The target is a DUF1364 family protein from Comamonadaceae.

Target sequence: MLAARNPSKREQRRRDEHDAEKQRRKDGLRAALVATQGRAASMGPAQLTPAAKDVPARNPALLEMAQGRPCLLIAVPDCHGMREDTSTTVACHQNQGKGTSQRRPDQYSVWGCRACHTWYDQSGAPRETKRARFLTAHIRQVDHWRYIATSKAEPERARRAAQWALDRLNATPVFDLEAAP

Starting binder: MSPLARDLDYLFSVAKDVFRDDPDKLEVAQAAQAELDDVVARYAGGELTRSEYDASLVRVLERFVQRMRDLGEDL

Folding the sequences together gives this model.
Amino acid sequence: MLAARNPSKREQRRRDEHDAEKQRRKDGLRAALVATQGRAASMGPAQLTPAAKDVPARNPALLEMAQGRPCLLIAVPDCHGMREDTSTTVACHQNQGKGTSQRRPDQYSVWGCRACHTWYDQSGAPRETKRARFLTAHIRQVDHWRYIATSKAEPERARRAAQWALDRLNATPVFDLEAAP
Amino acid sequence: MSPLARDLDYLFSVAKDVFRDDPDKLEVAQAAQAELDDVVARYAGGELTRSEYDASLVRVLERFVQRMRDLGEDL
């Protein structure tokens, strides 16, 4: 049976290639670990002191998610969302850091159309009015993130980004109840 | 997110892929990811000083390595 001998050698070669690929993936993991350990080791006493200038957390996928989404600010009569136009929606960060070099972390953002975002960022409306409108919009935003995080219709990138934002807003995630710092 | 926290996030993403067919090791990588997310969230919420945050990140890494060793994976 000449055909049987050839498939046997071919089958062995495929096993060898599979094992080599598995080892390459493990080597990649090892490399990532070594790099991570190197960074951890470079954190001397100066790196362990409190940092007043730490950069706020950023999640590009969370901000990109705003594309095509409804406006949640709904702050002006000319709101594009009132006419079902989602083409200008962006992630709008909370203003409170605008007078400094620091921006709010990305979980403190809401979907806003161009008109509402311009009103929020640039209008002369009272600070309390802007704060109240943002808070109302952010409550809506959190509800949308809760839906997205568990929706099979949403891409994994969007689901993970929504869950990331929810986890950062929550004080007591499930794993915190089971682990001590 | 600090550079160490970003490195840990990448590391655990790779580990989940590498061990996708090993339920026990996959669970270790998933738990490490969740622990990282919790430490990051607590720092962002003002519950940790920067020093406590950095130390917690190092502990997340150390627990991951030890738990993998306990499963016979000497990384």
């Amino acid at each position: 049976m000449l055909a049987a001998r050839n498939p046997s050698k071919r089958e062995q070669r495929r096993r060898d290639e599979h094992d080599a690929e598995k080892q390459r993936r493990k080597d990649g993991l090892r490399a990532a670990l070594v790099a991570t350990q190197g960074r951890a080791a470079s954190m001397g006493p100066a790196q362990l002191t409190p940092a007043a200038k730490d950069v706020p957390a950023r999640n590009p996928a969370l901000l990109e998610m705003a594309q095509g989404r409804p406006c949640l600010l709904i702050a002006v009569p000319d709101c594009h969302g009132m006419r079902e136009d989602t083409s200008t929606t962006v992630a709008c960060h909370q203003n409170q850091g605008k007078g400094t070099s620091q921006r709010r972390p990305d979980q403190y953002s809401v979907w806003g159309c161009r008109a509402c975002h311009t009103w929020y960022d640039q209008s002369g409306a009272p600070r309390e009015t802007k704060r109240a409108r943002f808070l109302t919009a952010h409550i809506r935003q959190v509800d949308h993130w809760r839906y997205i995080a568990t929706s099979k219709a949403e891409p994994e990138r969007a689901r993970r980004a929504a869950q990331w934002a929810l986890d950062r807003l929550n004080a007591t995630p499930v794993f915190d109840l089971e682990a001590a710092p | 997110m600090s550079p160490l926290a970003r490195d840990l996030d990448y590391l655990f993403s790779v580990a989940k892929d590498v061990f996708r067919d090993d339920p026990d090791k996959l669970e270790v990588a998933q738990a490490a990811q969740a622990e990282l997310d919790d430490v990051v969230a607590r720092y962002a919420g003002g519950e940790l000083t920067r020093s406590e945050y950095d130390a917690s990140l190092v502990r997340v890494l150390e627990r991951f390595v030890q738990r993998m060793r306990d499963l016979g994976e000497d990384l």

All structures and changes in binding described here are computed predictions, not measurements.

## Mutant 1

The substitutions are P to E at position 3 and L to I at position 11, both in binder helix 1. In the parent, P3 rests on target R39, and L11 on target A32, L33 and T36. The mutant is expected to be a weaker binder and is dropped. It has no reliable pose, but isoleucine's branching near the backbone may suit this helix poorly.

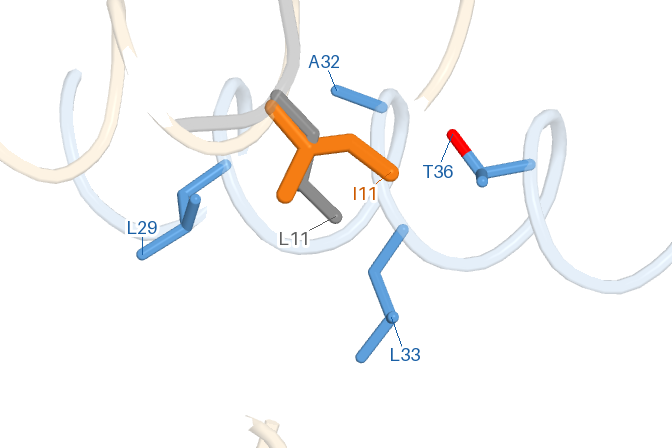
L to I at position 11, overlaid on the parent's pose, with the old side chain gray, the new orange, and target L29, A32, L33 and T36 blue. Here and below, any dashes link polar atoms that lie close in one sampled model; the text follows the consensus of the predictions, so the two can differ.

## Mutant 2

This mutant carries P to N at position 3, V to I at position 18 and S to P at position 51. P3 touches target R39, V18 meets target R25 and L29, and S51 hydrogen-bonds to the backbone of target L48. Weaker binding is expected, so the parent stays. Its placement is uncertain, though proline lacks serine's hydroxyl and may disturb helix 3.

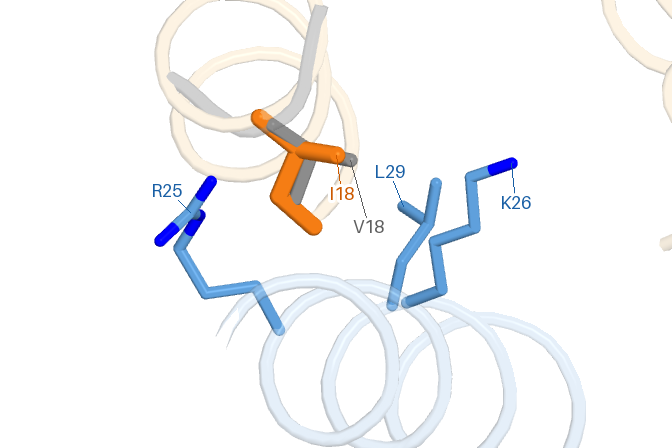
V to I at position 18, overlaid on the parent's pose near target R25, K26 and L29.

## Mutant 3

Next come D to W at position 7, D to N at position 38 and R to P at position 50. D7 touches target T36 and forms a salt bridge with target R39, R50 pairs with target D54, and D38 has no lasting partner. The prediction is a weaker binder, which is set aside. No dependable pose emerges, but losing the salt bridges is a plausible cause.

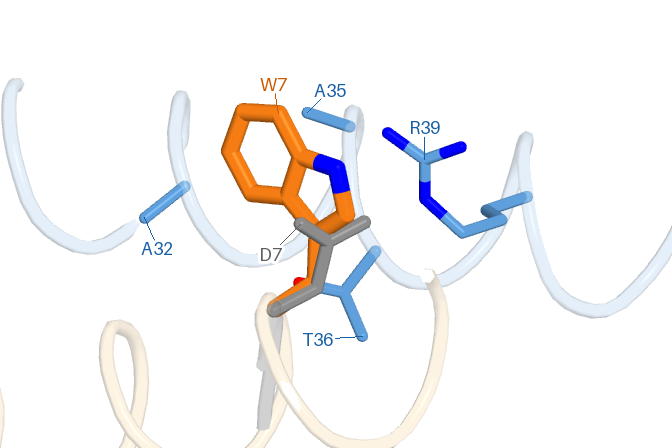
D to W at position 7, overlaid on the parent's pose near target T36 and R39.

## Mutant 4

The binder takes M to Y at position 1, L to D at position 4 and D to E at position 7. M1 has no regular contact, L4 lies against target R39, A40 and M43, and D7 pairs with that arginine. A much weaker binder is expected, and the parent is retained. The new contacts are uncertain, but a charge in place of leucine probably suits the nonpolar patch badly.

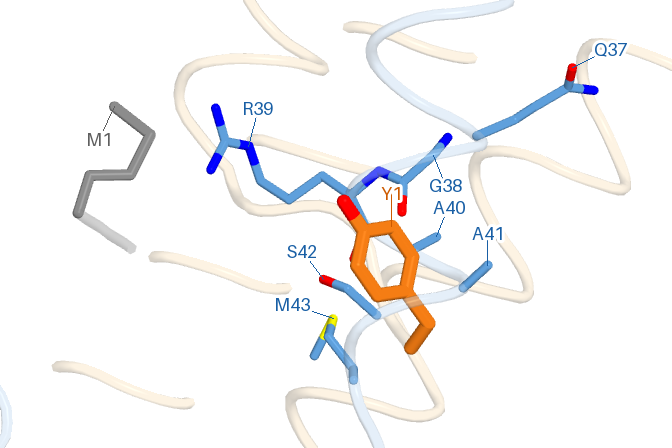
M to Y at position 1, overlaid on the parent's pose near target R39, A40 and M43.

## Mutant 5

A to D at position 34 and E to R at position 47 alter helix 2 and the following loop, where neither old residue consistently meets the target. Predicted binding is essentially unchanged, and the parent stays. The binder shifts, and R47 forms a salt bridge with target D143, which apparently brings no net gain.

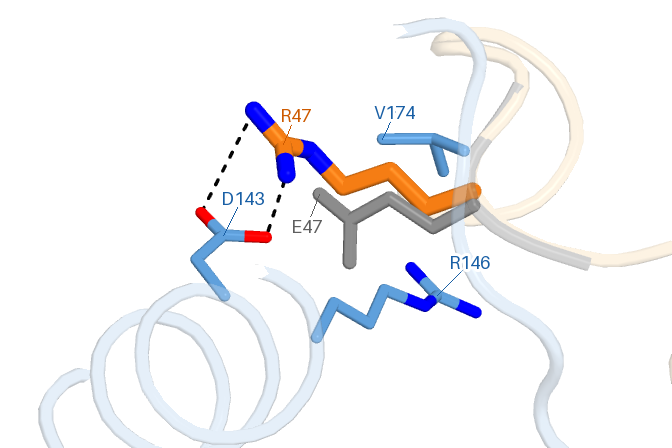
E to R at position 47 near target D143 and R146, with the parent overlaid on the new pose.

## Mutant 6

Helix 1 receives L to N at position 4, Y to R at position 10 and L to D at position 11. The old residues line the target helix from A32 to M43. This mutant is expected to bind more weakly and is discarded. It cannot be placed reliably, but the polar replacements probably give up hydrophobic packing.

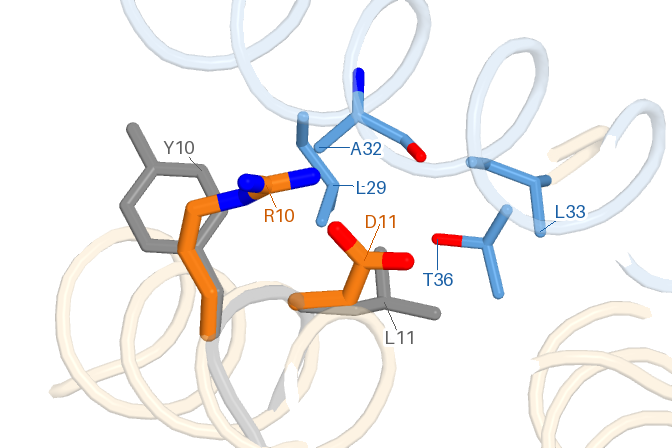
Y to R at position 10 and L to D at position 11, overlaid on the parent's pose near target A32, L33 and T36.

## Mutant 7

A to V at position 44 accompanies E to D at position 47. Neither parent residue has a steady target partner. The mutant is expected to bind about as well as the parent, which is kept. In a shifted pose, V44 reaches target L135, V174 and F175; the contacts do not explain why this fails to help.

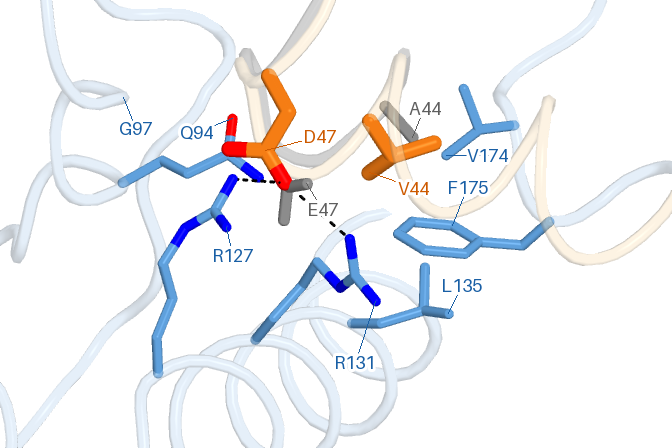
A to V at position 44 and E to D at position 47, with target L135, V174 and F175 and the parent overlaid on the new pose.

## Mutant 8

V to I at position 18 returns, now with S to R at position 51. V18 touches target R25 and L29, while S51 bonds to the backbone of target L48. The expected result is a weaker binder, and neither substitution is kept. There is no trustworthy pose, and since mutant 2 also changes both positions, their effects cannot be separated.

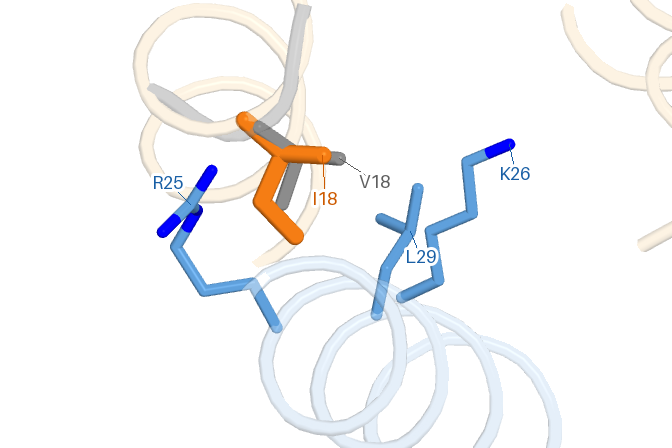
V to I at position 18, overlaid on the parent's pose beside target R25, K26 and L29.

## Mutant 9

Helix 2 takes E to Y at position 35 and D to Y at position 38, and helix 3 takes A to S at position 55. None of the old residues steadily contacts the target. The mutant is expected to be a much stronger binder and becomes the parent.

The pose shifts. Y35 lies against target L135 and L177 and hydrogen-bonds to target Q94. Y38 meets target L135, H138 and I139, with a hydrogen bond to the histidine. S55 only grazes target L48, while binder E27 gains salt bridges with target R127 and R131. The tyrosines probably help bring helix 2 into the interface, their rings covering nonpolar surface and their hydroxyls finding polar partners, although no substitution is tested alone.

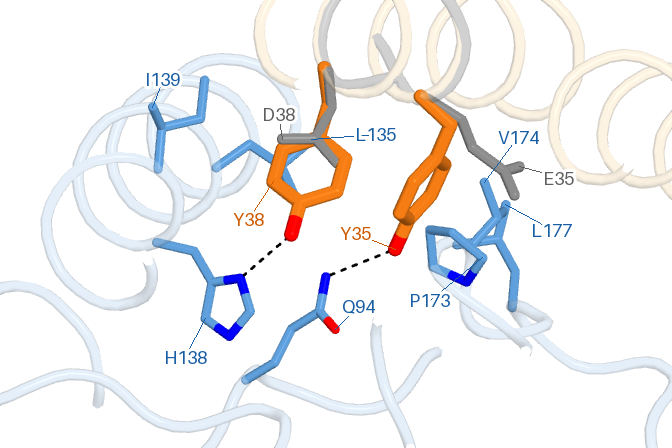
E to Y at position 35 and D to Y at position 38 near target Q94, L135, H138 and I139, with the parent overlaid on the new pose.

## Mutant 10

The substitutions are E to Q at position 47 and V to I at position 65. E47 now rests on target V142 and R146, close to the like charge of target D143, and V65 touches target L33. Much stronger binding is expected, making this the new parent.

Binder Q47 keeps the packing and hydrogen-bonds to target D143 and the backbone of target I139. I65 additionally reaches target Q37. The backbone of binder G46 bonds to target R146 and binder R59 meets target A51, though binder R63 loses its salt bridge with target D176. The neutral amide likely turns repulsion into hydrogen bonding, and the larger isoleucine may also contribute.

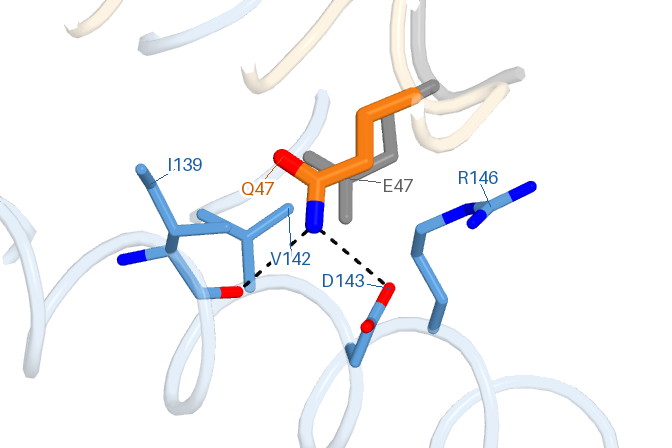
E to Q at position 47, with target I139, V142, D143 and R146.

## Mutant 11

This mutant combines A to L at position 34, R to E at position 42 and Q to S at position 47. A34 touches target R131, R42 meets target V142 and bonds to target N170, and Q47 bonds to target I139 and D143. It is expected to be a far weaker binder and is dropped. The binder moves, with E42 bonding to target T136 and S47 making a backbone hydrogen bond with target R140, while binder E27 loses its salt bridges. The new bonds apparently cannot replace the old network.

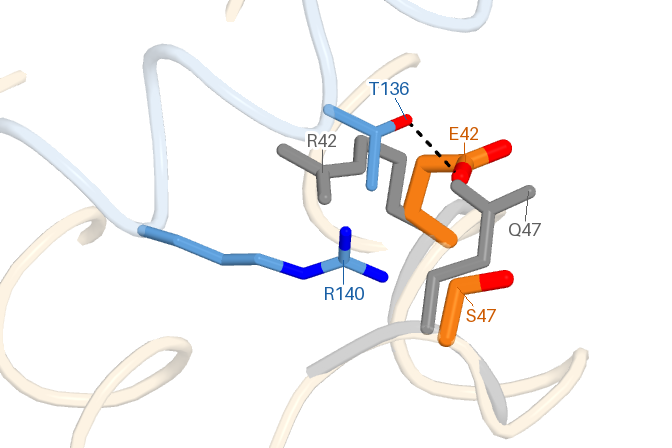
R to E at position 42 and Q to S at position 47 near target T136 and R140, with the parent overlaid on the new pose.

## Mutant 12

A to N at position 31 and A to E at position 34 replace alanines that sit against target R131. Predicted binding is weaker, so the parent stands. N31 hydrogen-bonds to that arginine and E34 forms a salt bridge with it. However, binder D17 loses its salt bridge with target R25, binder Q30 its bond to target E128, and binder E27 its packing on target R127. Larger side chains here may compromise the fit elsewhere.

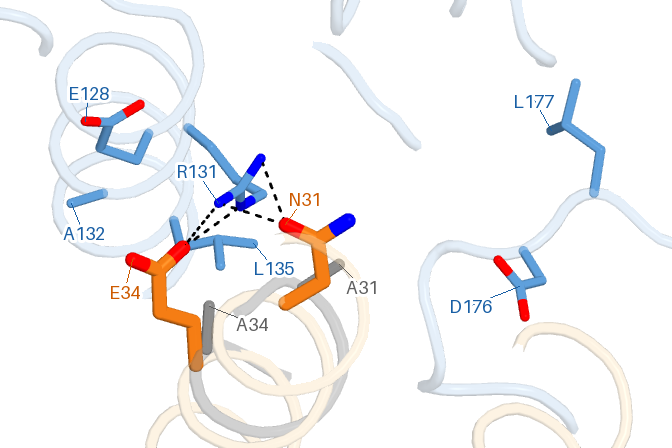
A to N at position 31 and A to E at position 34, with target E128, R131 and L135.

## Mutant 13

Y to I at position 10 joins A to Y at position 31 and L to H at position 61. Y10 touches target A32, A31 touches target R131, and L61 meets target T36 and Q37. A much weaker binder is expected, and nothing is carried forward. Y31 spreads over target E128, R131, A132 and E178, but binder Y35 loses its hold on target Q94 and L135. The new ring may displace Y35, although reduced contact at I10 and the more polar H61 could also matter.

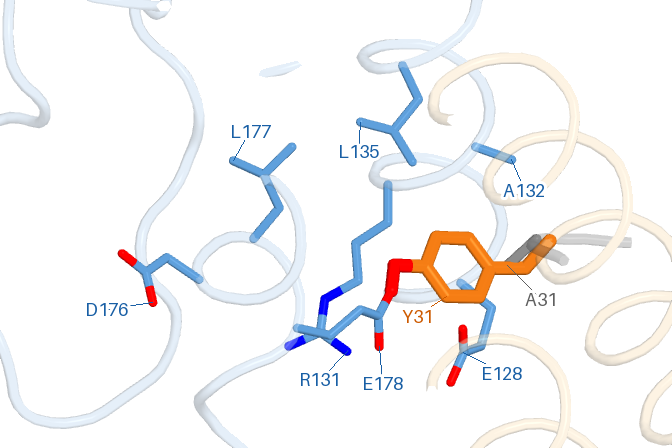
A to Y at position 31, with target E128, R131, A132 and E178.

## Mutant 14

The binder takes L to M at position 4, A to G at position 32 and D to S at position 54. L4 contacts target R39, A40 and M43, binder A32 grazes target L177, and binder D54 rests on target M43. Little change in binding is expected, and the parent remains. M4 keeps leucine's partners and adds target T36, while G32 and S54 make little or no contact. Methionine seems to preserve the hydrophobic packing.

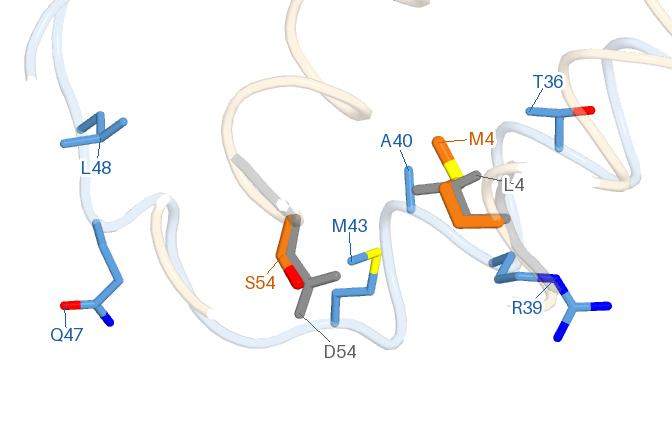
L to M at position 4 and D to S at position 54, with target T36, R39, A40 and M43.

## Mutant 15

G to D at position 46 is paired with R to H at position 67. G46 bonds through its backbone to target R146, and R67 only brushes target D176 and L177. Expected binding is about the same, so the parent is kept. D46 retains the bond, which needs no particular side chain, and H67 settles against target F175 and L177. Binder R63 regains target D176 while binder R59 loses target A51, so the changes may offset each other.

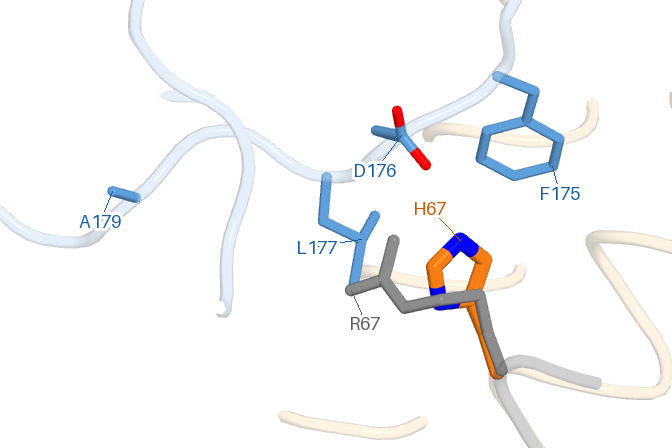
R to H at position 67, with target F175, D176 and L177.

## What the target wants

The best design is mutant 10, expected to be a much stronger binder than the starting sequence. It carries the new residues Y35, Y38, Q47, S55 and I65.

Final binder: MSPLARDLDYLFSVAKDVFRDDPDKLEVAQAAQAYLDYVVARYAGGQLTRSEYDSSLVRVLERFIQRMRDLGEDL

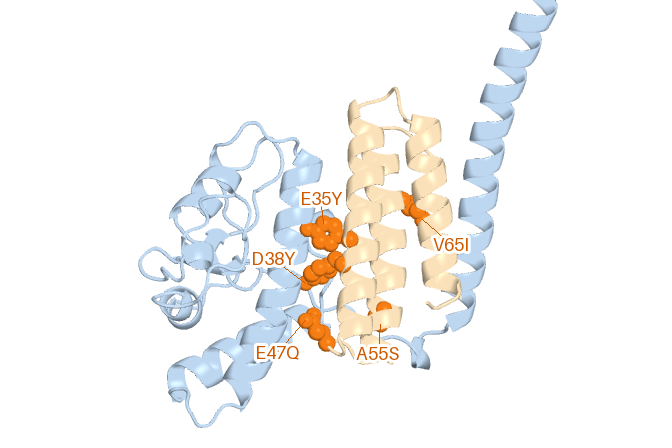
The final complex, with the target pale blue, the binder pale orange and side chains that differ from the start as orange spheres.

The predictions favor a binder that covers two target surfaces. Along the target helix from R25 to M43, they favor hydrophobic side chains at binder positions 4, 11, 61 and 65, with acidic D7 and D17 facing target R39 and R25. Around target L135, H138 and I139, they favor tyrosines at binder positions 35 and 38. These are flanked by binder E27, which pairs with target R127 and R131, binder R42, which bonds to target N170, and a neutral amide at position 47 beside target D143. Alanine appears to suit binder positions 31 and 34, against target R131.

The predictions argue against polar replacements for the helix 1 leucines, proline at binder positions 50 and 51, bulk at position 31 and a negative charge beside target D143. Because every mutant combines substitutions, each of these single-position preferences remains an inference.